Nanobody design against ribonuclease P protein component 2

The target is ribonuclease P protein component 2 from an unclassified Theionarchaea organism.

Target sequence: MTKKTQREKRRYILFELVCEETFKREEIVTGIWNSCLEFLGELGASRTSLWVHEYENKKGIVSCNTRSVDEIIMCLSLVHEIENRKAHIQVKGVSGTIKGLGRCYNGFCR

Starting nanobody, numbered sequentially along the chain: DVQLVESGGGLVQPGGSLRLSCAASESIDNIYQMAWYRQGPGEQRELVAVIVGETLTVYADSVKGRFTISRDNAKNMVYLLMSNLRPEDTAVYYCNRDPLAPWGQGTQVTVSS

The predicted pose of the binder on its target:
Amino acid sequence: MTKKTQREKRRYILFELVCEETFKREEIVTGIWNSCLEFLGELGASRTSLWVHEYENKKGIVSCNTRSVDEIIMCLSLVHEIENRKAHIQVKGVSGTIKGLGRCYNGFCR
Amino acid sequence: DVQLVESGGGLVQPGGSLRLSCAASESIDNIYQMAWYRQGPGEQRELVAVIVGETLTVYADSVKGRFTISRDNAKNMVYLLMSNLRPEDTAVYYCNRDPLAPWGQGTQVTVSS
Repeated sequence: MTKKTQREKRRYILFELVCEETFKREEIVTGIWNSCLEFLGELGASRTSLWVHEYENKKGIVSCNTRSVDEIIMCLSLVHEIENRKAHIQVKGVSGTIKGLGRCYNGFCR
Repeated sequence: DVQLVESGGGLVQPGGSLRLSCAASESIDNIYQMAWYRQGPGEQRELVAVIVGETLTVYADSVKGRFTISRDNAKNMVYLLMSNLRPEDTAVYYCNRDPLAPWGQGTQVTVSS
């Protein structure tokens, strides 16, 4: 572990949005936070250290502390709508680094 | 890269109030998640409050009901209004747009009688 990860170990989760509609990044960020608030409560959500890092072309990256990975995956899988429009989230990978999620052509890894 | 500068800290008595400011070097219109963190002596940095977009806010249990995070995109500012301050709120306070981004110098808040 390097010094930059020493304080709180994190996991990075690559996800793909499954939907017919186009969403703004803000809508995805808000939708993911709302799912975590609904299922974990405000205290639970705040303890995960959830952060939505990227979203472009229906793919995105979120992070959380290592102890919350299963809870965040659960919250992502429970999304069934964003802004009252149908959407689902599929987890595509989990890694201790953004590099470990792999490079992609759609700009996630730039 | 967006630079964030914290200010507004100081020495206050228990029960007092303080407003912290976070000035951004560039527009924050597209920075949808902004947060305040704090680090007390010998402690780990902890989340205090996050604002997502303009209206969704989340607070640590220790500050819920006493602190309010807000943003003013026209001024490129994020604020933390702290009320009913307690000695345990003593810390260096940092704002950030991403926990992977570099941390600023922070602003010291000291609550003591």

All structures and binding effects described here are computer predictions, not measurements.

The first candidate is V58M, in the nanobody's CDR2, where the valine packs against target residues W33, L37 and E42. It is a poorer predicted binder than the starting design, which remains the parent sequence. The model cannot place the mutant on the target with confidence, so there are no new contacts to interpret. Methionine is also hydrophobic, but it is longer and more flexible, and a compact, branched side chain may fit this surface better.

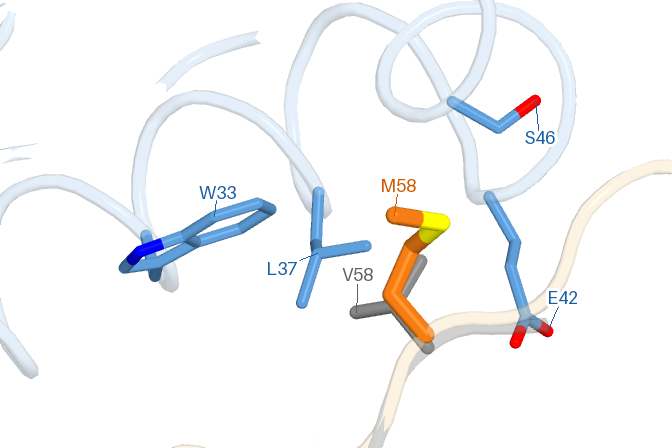
Close-up of V58M with target residues W33, L37, E42 and S46, showing the old side chain in gray, the new one in orange and the target's residues in blue. Throughout, dashed lines are the polar contacts of just the one model drawn; the text follows the consensus of the predictions, so the two can differ.

Y32K changes a CDR1 tyrosine that lies against the target's R25 and E26, two neighbors on a helix. The candidate ranks lower, and the tyrosine stays. No reliable binding mode emerges. Lysine could in principle pair with E26, but it would also bring a positive charge near R25, and it gives up the broad ring that probably makes tyrosine useful here.

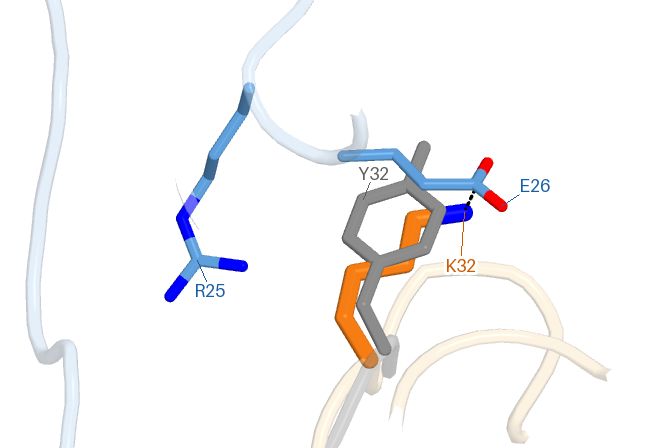
Close-up of Y32K with target residues R25 and E26.

One position earlier in CDR1, I31S replaces an isoleucine that has no consistent contact with the target. This mutation is predicted to strengthen binding, and it enters the parent sequence. S31 packs against the target's R25 and hydrogen bonds to it through its own backbone. Other contacts shift as well: the nanobody's N30, Q44 and V52 now reach the target's E26, Q6 and T30, respectively. Meanwhile, the nanobody's Y32 loses steady contact with R25 and E26, and its Q33 with V29. Since the new hydrogen bond comes from the main chain, the likely benefit is that a small, polar residue lets the loop settle differently against the helix.

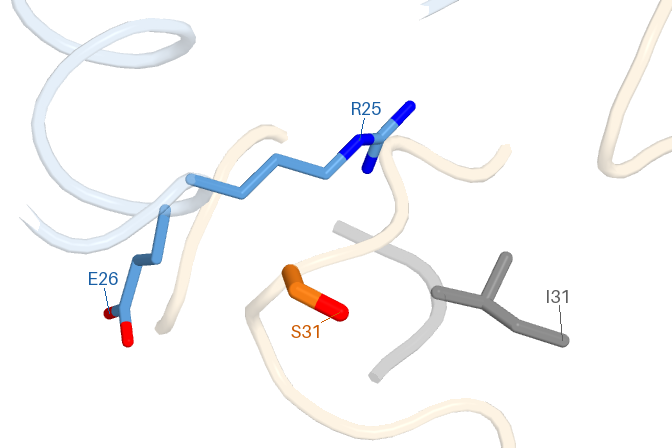
Close-up of I31S with target residues R25 and E26, with the old binder laid onto the new pose.

In CDR3, D98L swaps an aspartate that only grazes the target's W51 and H53 in the current parent. The result is a much poorer predicted binder, with no trustworthy pose, and the mutation is dropped. Such light contacts do not account for so large a loss. The aspartate does hydrogen bond to H53 in the starting model, which leucine cannot do, and it may also help shape the loop.

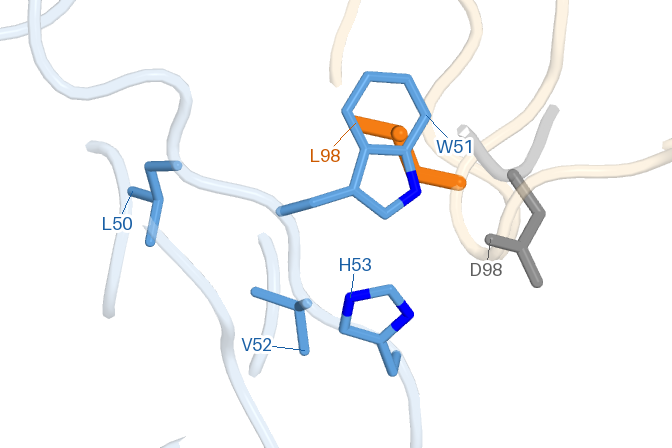
Close-up of D98L with target residues L50, W51, V52 and H53, with the variant laid onto the parent's pose.

V58R returns to the CDR2 valine, which now rests on the target's W33, L37 and S46. It is predicted to destabilize the complex severely, so V58 is kept. The model again settles on no dependable arrangement. The target's acidic E42 is nearby, but an arginine here would have to fit a long, charged side chain against a largely hydrophobic patch. Taken with the methionine result, this suggests that the site prefers something short and nonpolar.

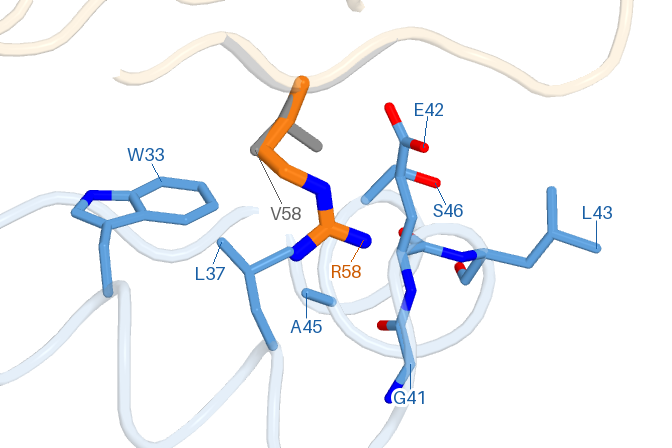
Close-up of V58R with target residues W33, L37, E42 and S46 among those drawn, with the variant laid onto the parent's pose.

Next is Q33L, in CDR1. The glutamine packs on the target's W51 and hydrogen bonds both to W33 and to the backbone of the target's V52. The candidate ranks far lower and is set aside. Its position on the target is uncertain, so the explanation has to come from the parent. Two neighboring tryptophans make the site look hydrophobic, but leucine can form neither of the amide's hydrogen bonds, and it would probably leave polar target groups covered and unpaired.

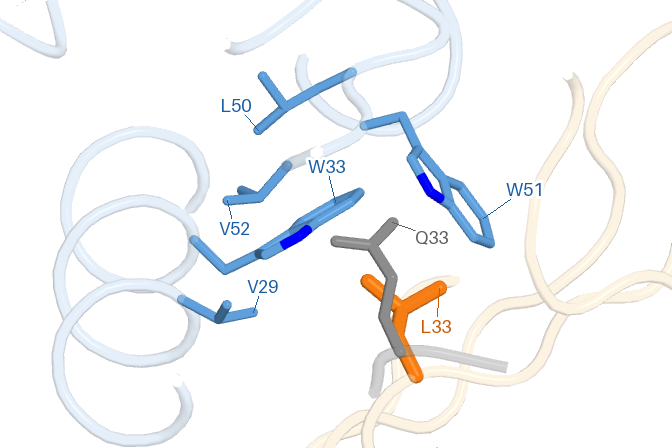
Close-up of Q33L with target residues V29, W33, L50, W51 and V52.

P99E alters a CDR3 proline that sits against W51 and H53 on a target strand. This candidate is a much better predicted binder and becomes the parent sequence, now carrying I31S/P99E. The glutamate still packs on W51 and H53, and it adds salt bridges to the target's R7 and R10, packing against R10 and a hydrogen bond to Y12. Elsewhere, the nanobody's Y37 gains a hydrogen bond to W51, its Q33 packs on W33 and its D98 on H53, while its R97 loses a backbone hydrogen bond to W51. The gain most plausibly comes from placing a carboxylate among two arginines and a tyrosine hydroxyl, partners that proline cannot engage in this way.

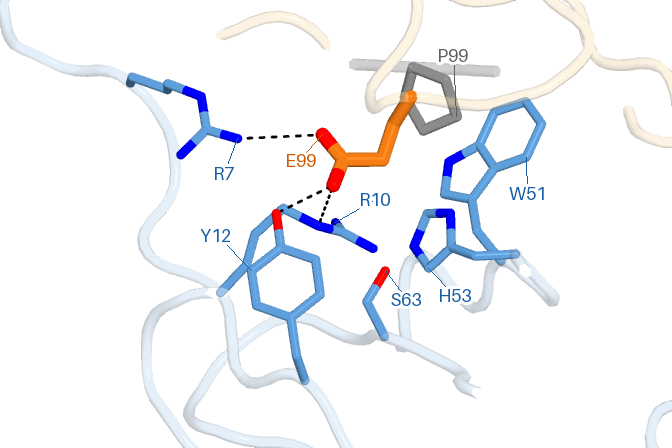
Close-up of P99E with target residues R7, R10, Y12, W51, H53 and S63.

T55D puts an acid in place of a CDR2 threonine that makes no lasting contact with the target. Predicted binding is essentially unchanged, and the parent keeps its threonine. The aspartate also stays clear of the target. An added negative charge seems to be of little use without a partner within reach.

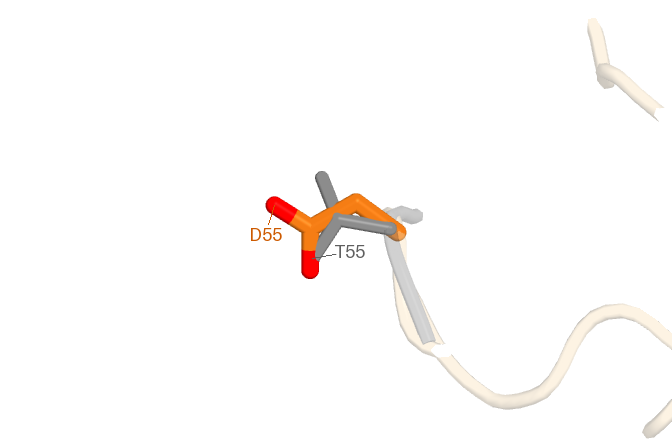
Close-up of T55D, with no target residue close enough to be drawn.

A101N changes another residue with no regular target contact, this time in CDR3. It is predicted to stabilize the complex and is carried forward, making the parent I31S/P99E/A101N. The asparagine forms no steady contact either, and the only other change is that the nanobody's Q33 loses its hydrogen bond to the backbone of the target's V52. The contacts therefore do not explain the improvement. An effect on the shape of CDR3 is possible, but that is conjecture.

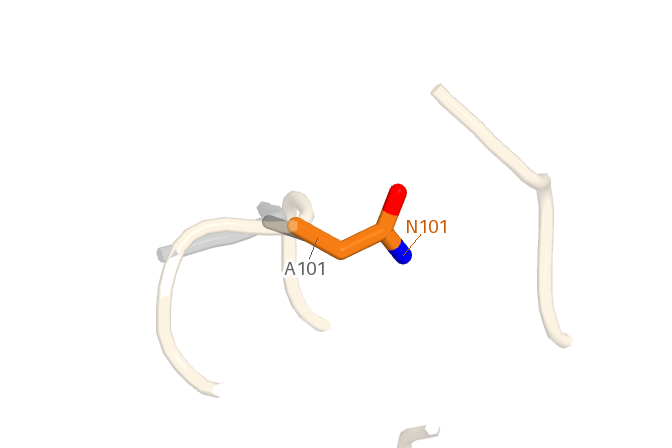
Close-up of A101N, with no target residue near enough to be shown.

L56I exchanges a CDR2 leucine, which packs against the target's L37, for its isomer. The candidate ranks about level with the parent and is not adopted. Isoleucine only brushes the target's T30, N34 and L37. The nanobody's Q33 regains its hydrogen bond to the backbone of target V52, while the nanobody's own V52 loses contact with T30. These small changes may offset one another, or the exact branching at this position may simply matter little.

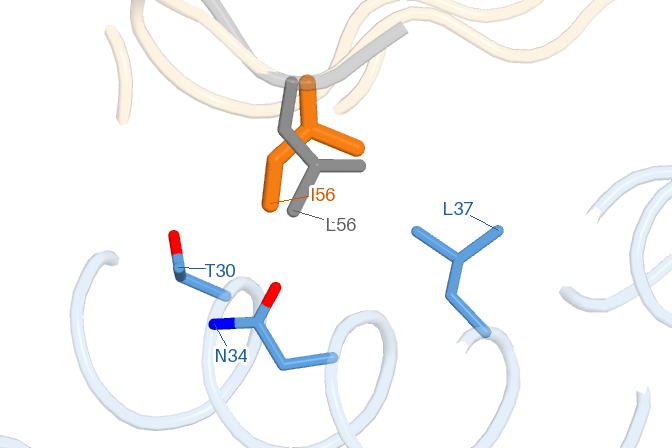
Close-up of L56I with target residues T30, N34 and L37.

With Q33I, the residue replaced is the CDR1 glutamine, which in this parent packs on the target's W33 and W51 and hydrogen bonds to W33 and the backbone of L50. The mutation is predicted to weaken binding sharply and is discarded. As with leucine, no credible pose is found. Two differently shaped hydrophobic residues have now fared alike, which points to the loss of the amide and its hydrogen bonds as the common cause.

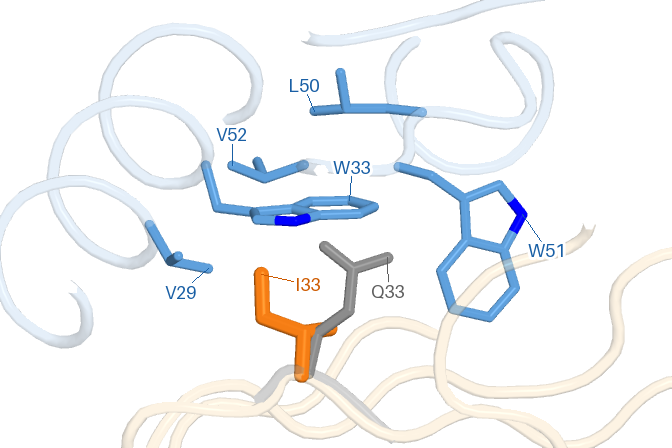
Close-up of Q33I with target residues V29, W33, L50, W51 and V52, with the variant laid onto the parent's pose.

Y32Q revisits the CDR1 tyrosine, which in the current parent packs against the target's R25. This candidate is a far poorer predicted binder, and the parent is unchanged. Glutamine makes only glancing contact with R25, and the return of the hydrogen bond from the nanobody's Q33 to the backbone of target V52 does not make up for it. A flat aromatic ring can lie along an arginine side chain, and a slim amide probably offers too little surface to take its place.

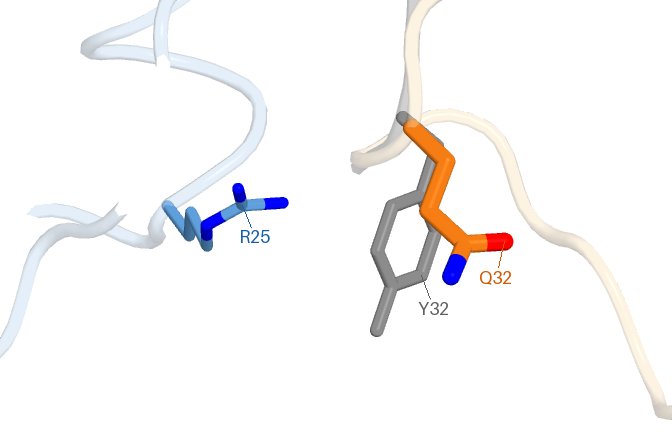
Close-up of Y32Q with target residue R25.

Y32D sets a negative charge where the same tyrosine meets the target's R25. It ranks far below the parent and is not kept. The aspartate does form a salt bridge with R25 and packs on the target's E26 and V29, but it also sits close to the like charge of E26. The nanobody's N30 loses its packing on E26 and its S31 on R25, although E99 picks up contact with the target's H53. The salt bridge is apparently not worth the lost ring, the repulsion and the disturbed loop. With opposite charges side by side on this helix, either an acid or a base at position 32 risks meeting its own kind.

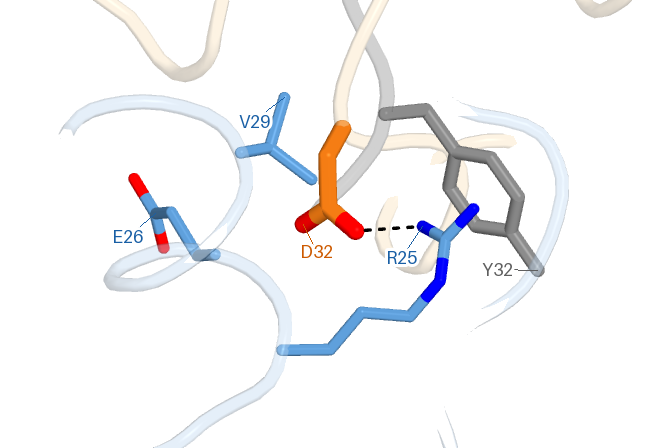
Close-up of Y32D with target residues R25, E26 and V29.

In CDR3, L100I replaces a leucine that rests on the target's Y12 and H53. The change is predicted to destabilize the complex, so the leucine is retained. Isoleucine keeps both contacts and adds the target's I98, and the nanobody's Q33 again hydrogen bonds to the backbone of target V52. Nothing in these contacts explains the decline. Branching closer to the backbone may suit the loop less well, and touching more residues does not guarantee a better fit.

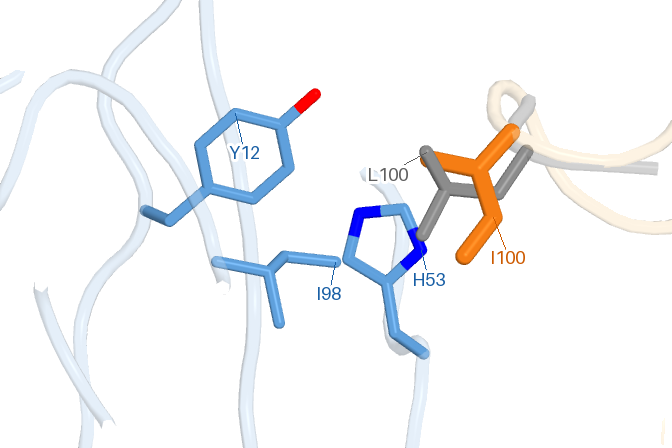
Close-up of L100I with target residues Y12, H53 and I98.

E99P restores the original CDR3 proline while keeping S31 and N101. The glutamate it replaces forms salt bridges with the target's R7 and R10, hydrogen bonds to Y12 and packs on R10 and W51. Predicted binding is much weaker, and E99 stays. Proline touches only W51 and H53. The nanobody's R97 recovers its backbone hydrogen bond to W51, its Q33 shifts from the target's L50 backbone toward V29 and V52 and stops packing on W33, and its L47 loses the target's S46. The reversal agrees with the earlier gain and supports the view that the glutamate's charged and polar contacts are a major part of the modelled interface.

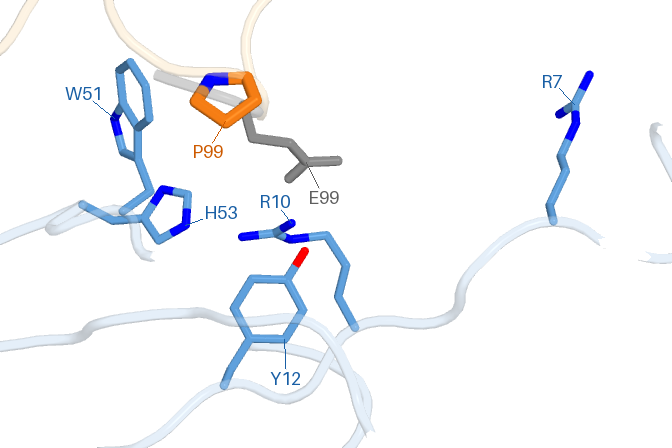
Close-up of E99P with target residues R7, R10, Y12, W51 and H53.

Y32N puts a short, neutral amide in place of the CDR1 tyrosine that lies on the target's R25. The candidate ranks lower, leaving the parent as it is. Asparagine scarcely reaches R25, although the nanobody's Q33 gains the hydrogen bond to the backbone of target V52 and its E99 packs on H53. The loss is smaller than with glutamine, a difference the contacts do not clearly explain. Basic, acidic and neutral replacements all fall short here, and the aromatic ring is what they all lack.

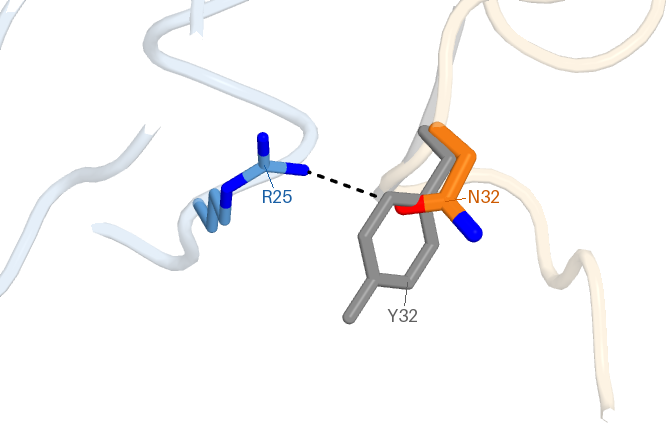
Close-up of Y32N with target residue R25.

The best design overall carries I31S/P99E/A101N. It is a far better predicted binder than the starting nanobody, and its interface is modelled with confidence.

Final sequence: DVQLVESGGGLVQPGGSLRLSCAASESIDNSYQMAWYRQGPGEQRELVAVIVGETLTVYADSVKGRFTISRDNAKNMVYLLMSNLRPEDTAVYYCNRDELNPWGQGTQVTVSS

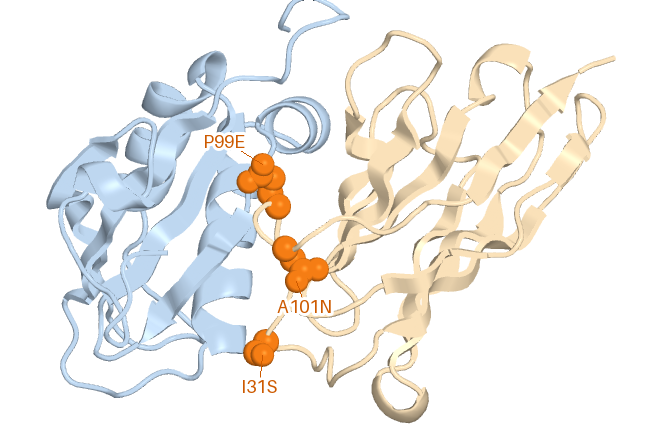
The whole final complex, with the target in pale blue, the binder in pale orange and the side chains that differ from the start as orange spheres.

For this target, the predictions favor a glutamate at nanobody position 99, where it reaches the target's R7, R10 and Y12. Beside it, they prefer aspartate to leucine at 98 and leucine to isoleucine at 100, both against the target's H53. In CDR1 they favor a small serine at 31 and an aromatic tyrosine at 32 against the target's R25, followed by a glutamine at 33 that can hydrogen bond between the target's W33 and W51. In CDR2, a compact valine at 58 suits the patch formed by the target's W33 and L37. Position 56 accepts either leucine or isoleucine, position 55 is indifferent to the acid tried, and asparagine is preferred to alanine at 101 for reasons that remain unclear. The nanobody's framework also contributes in the final model, with Y37 on the target's W51 and K64 paired with E42, though neither was varied. The changes to avoid, by these predictions, are long or charged side chains at 58, aliphatic replacements for the polar residues at 33 and 98, charged or amide residues in place of the ring at 32, and loss of the carboxylate at 99.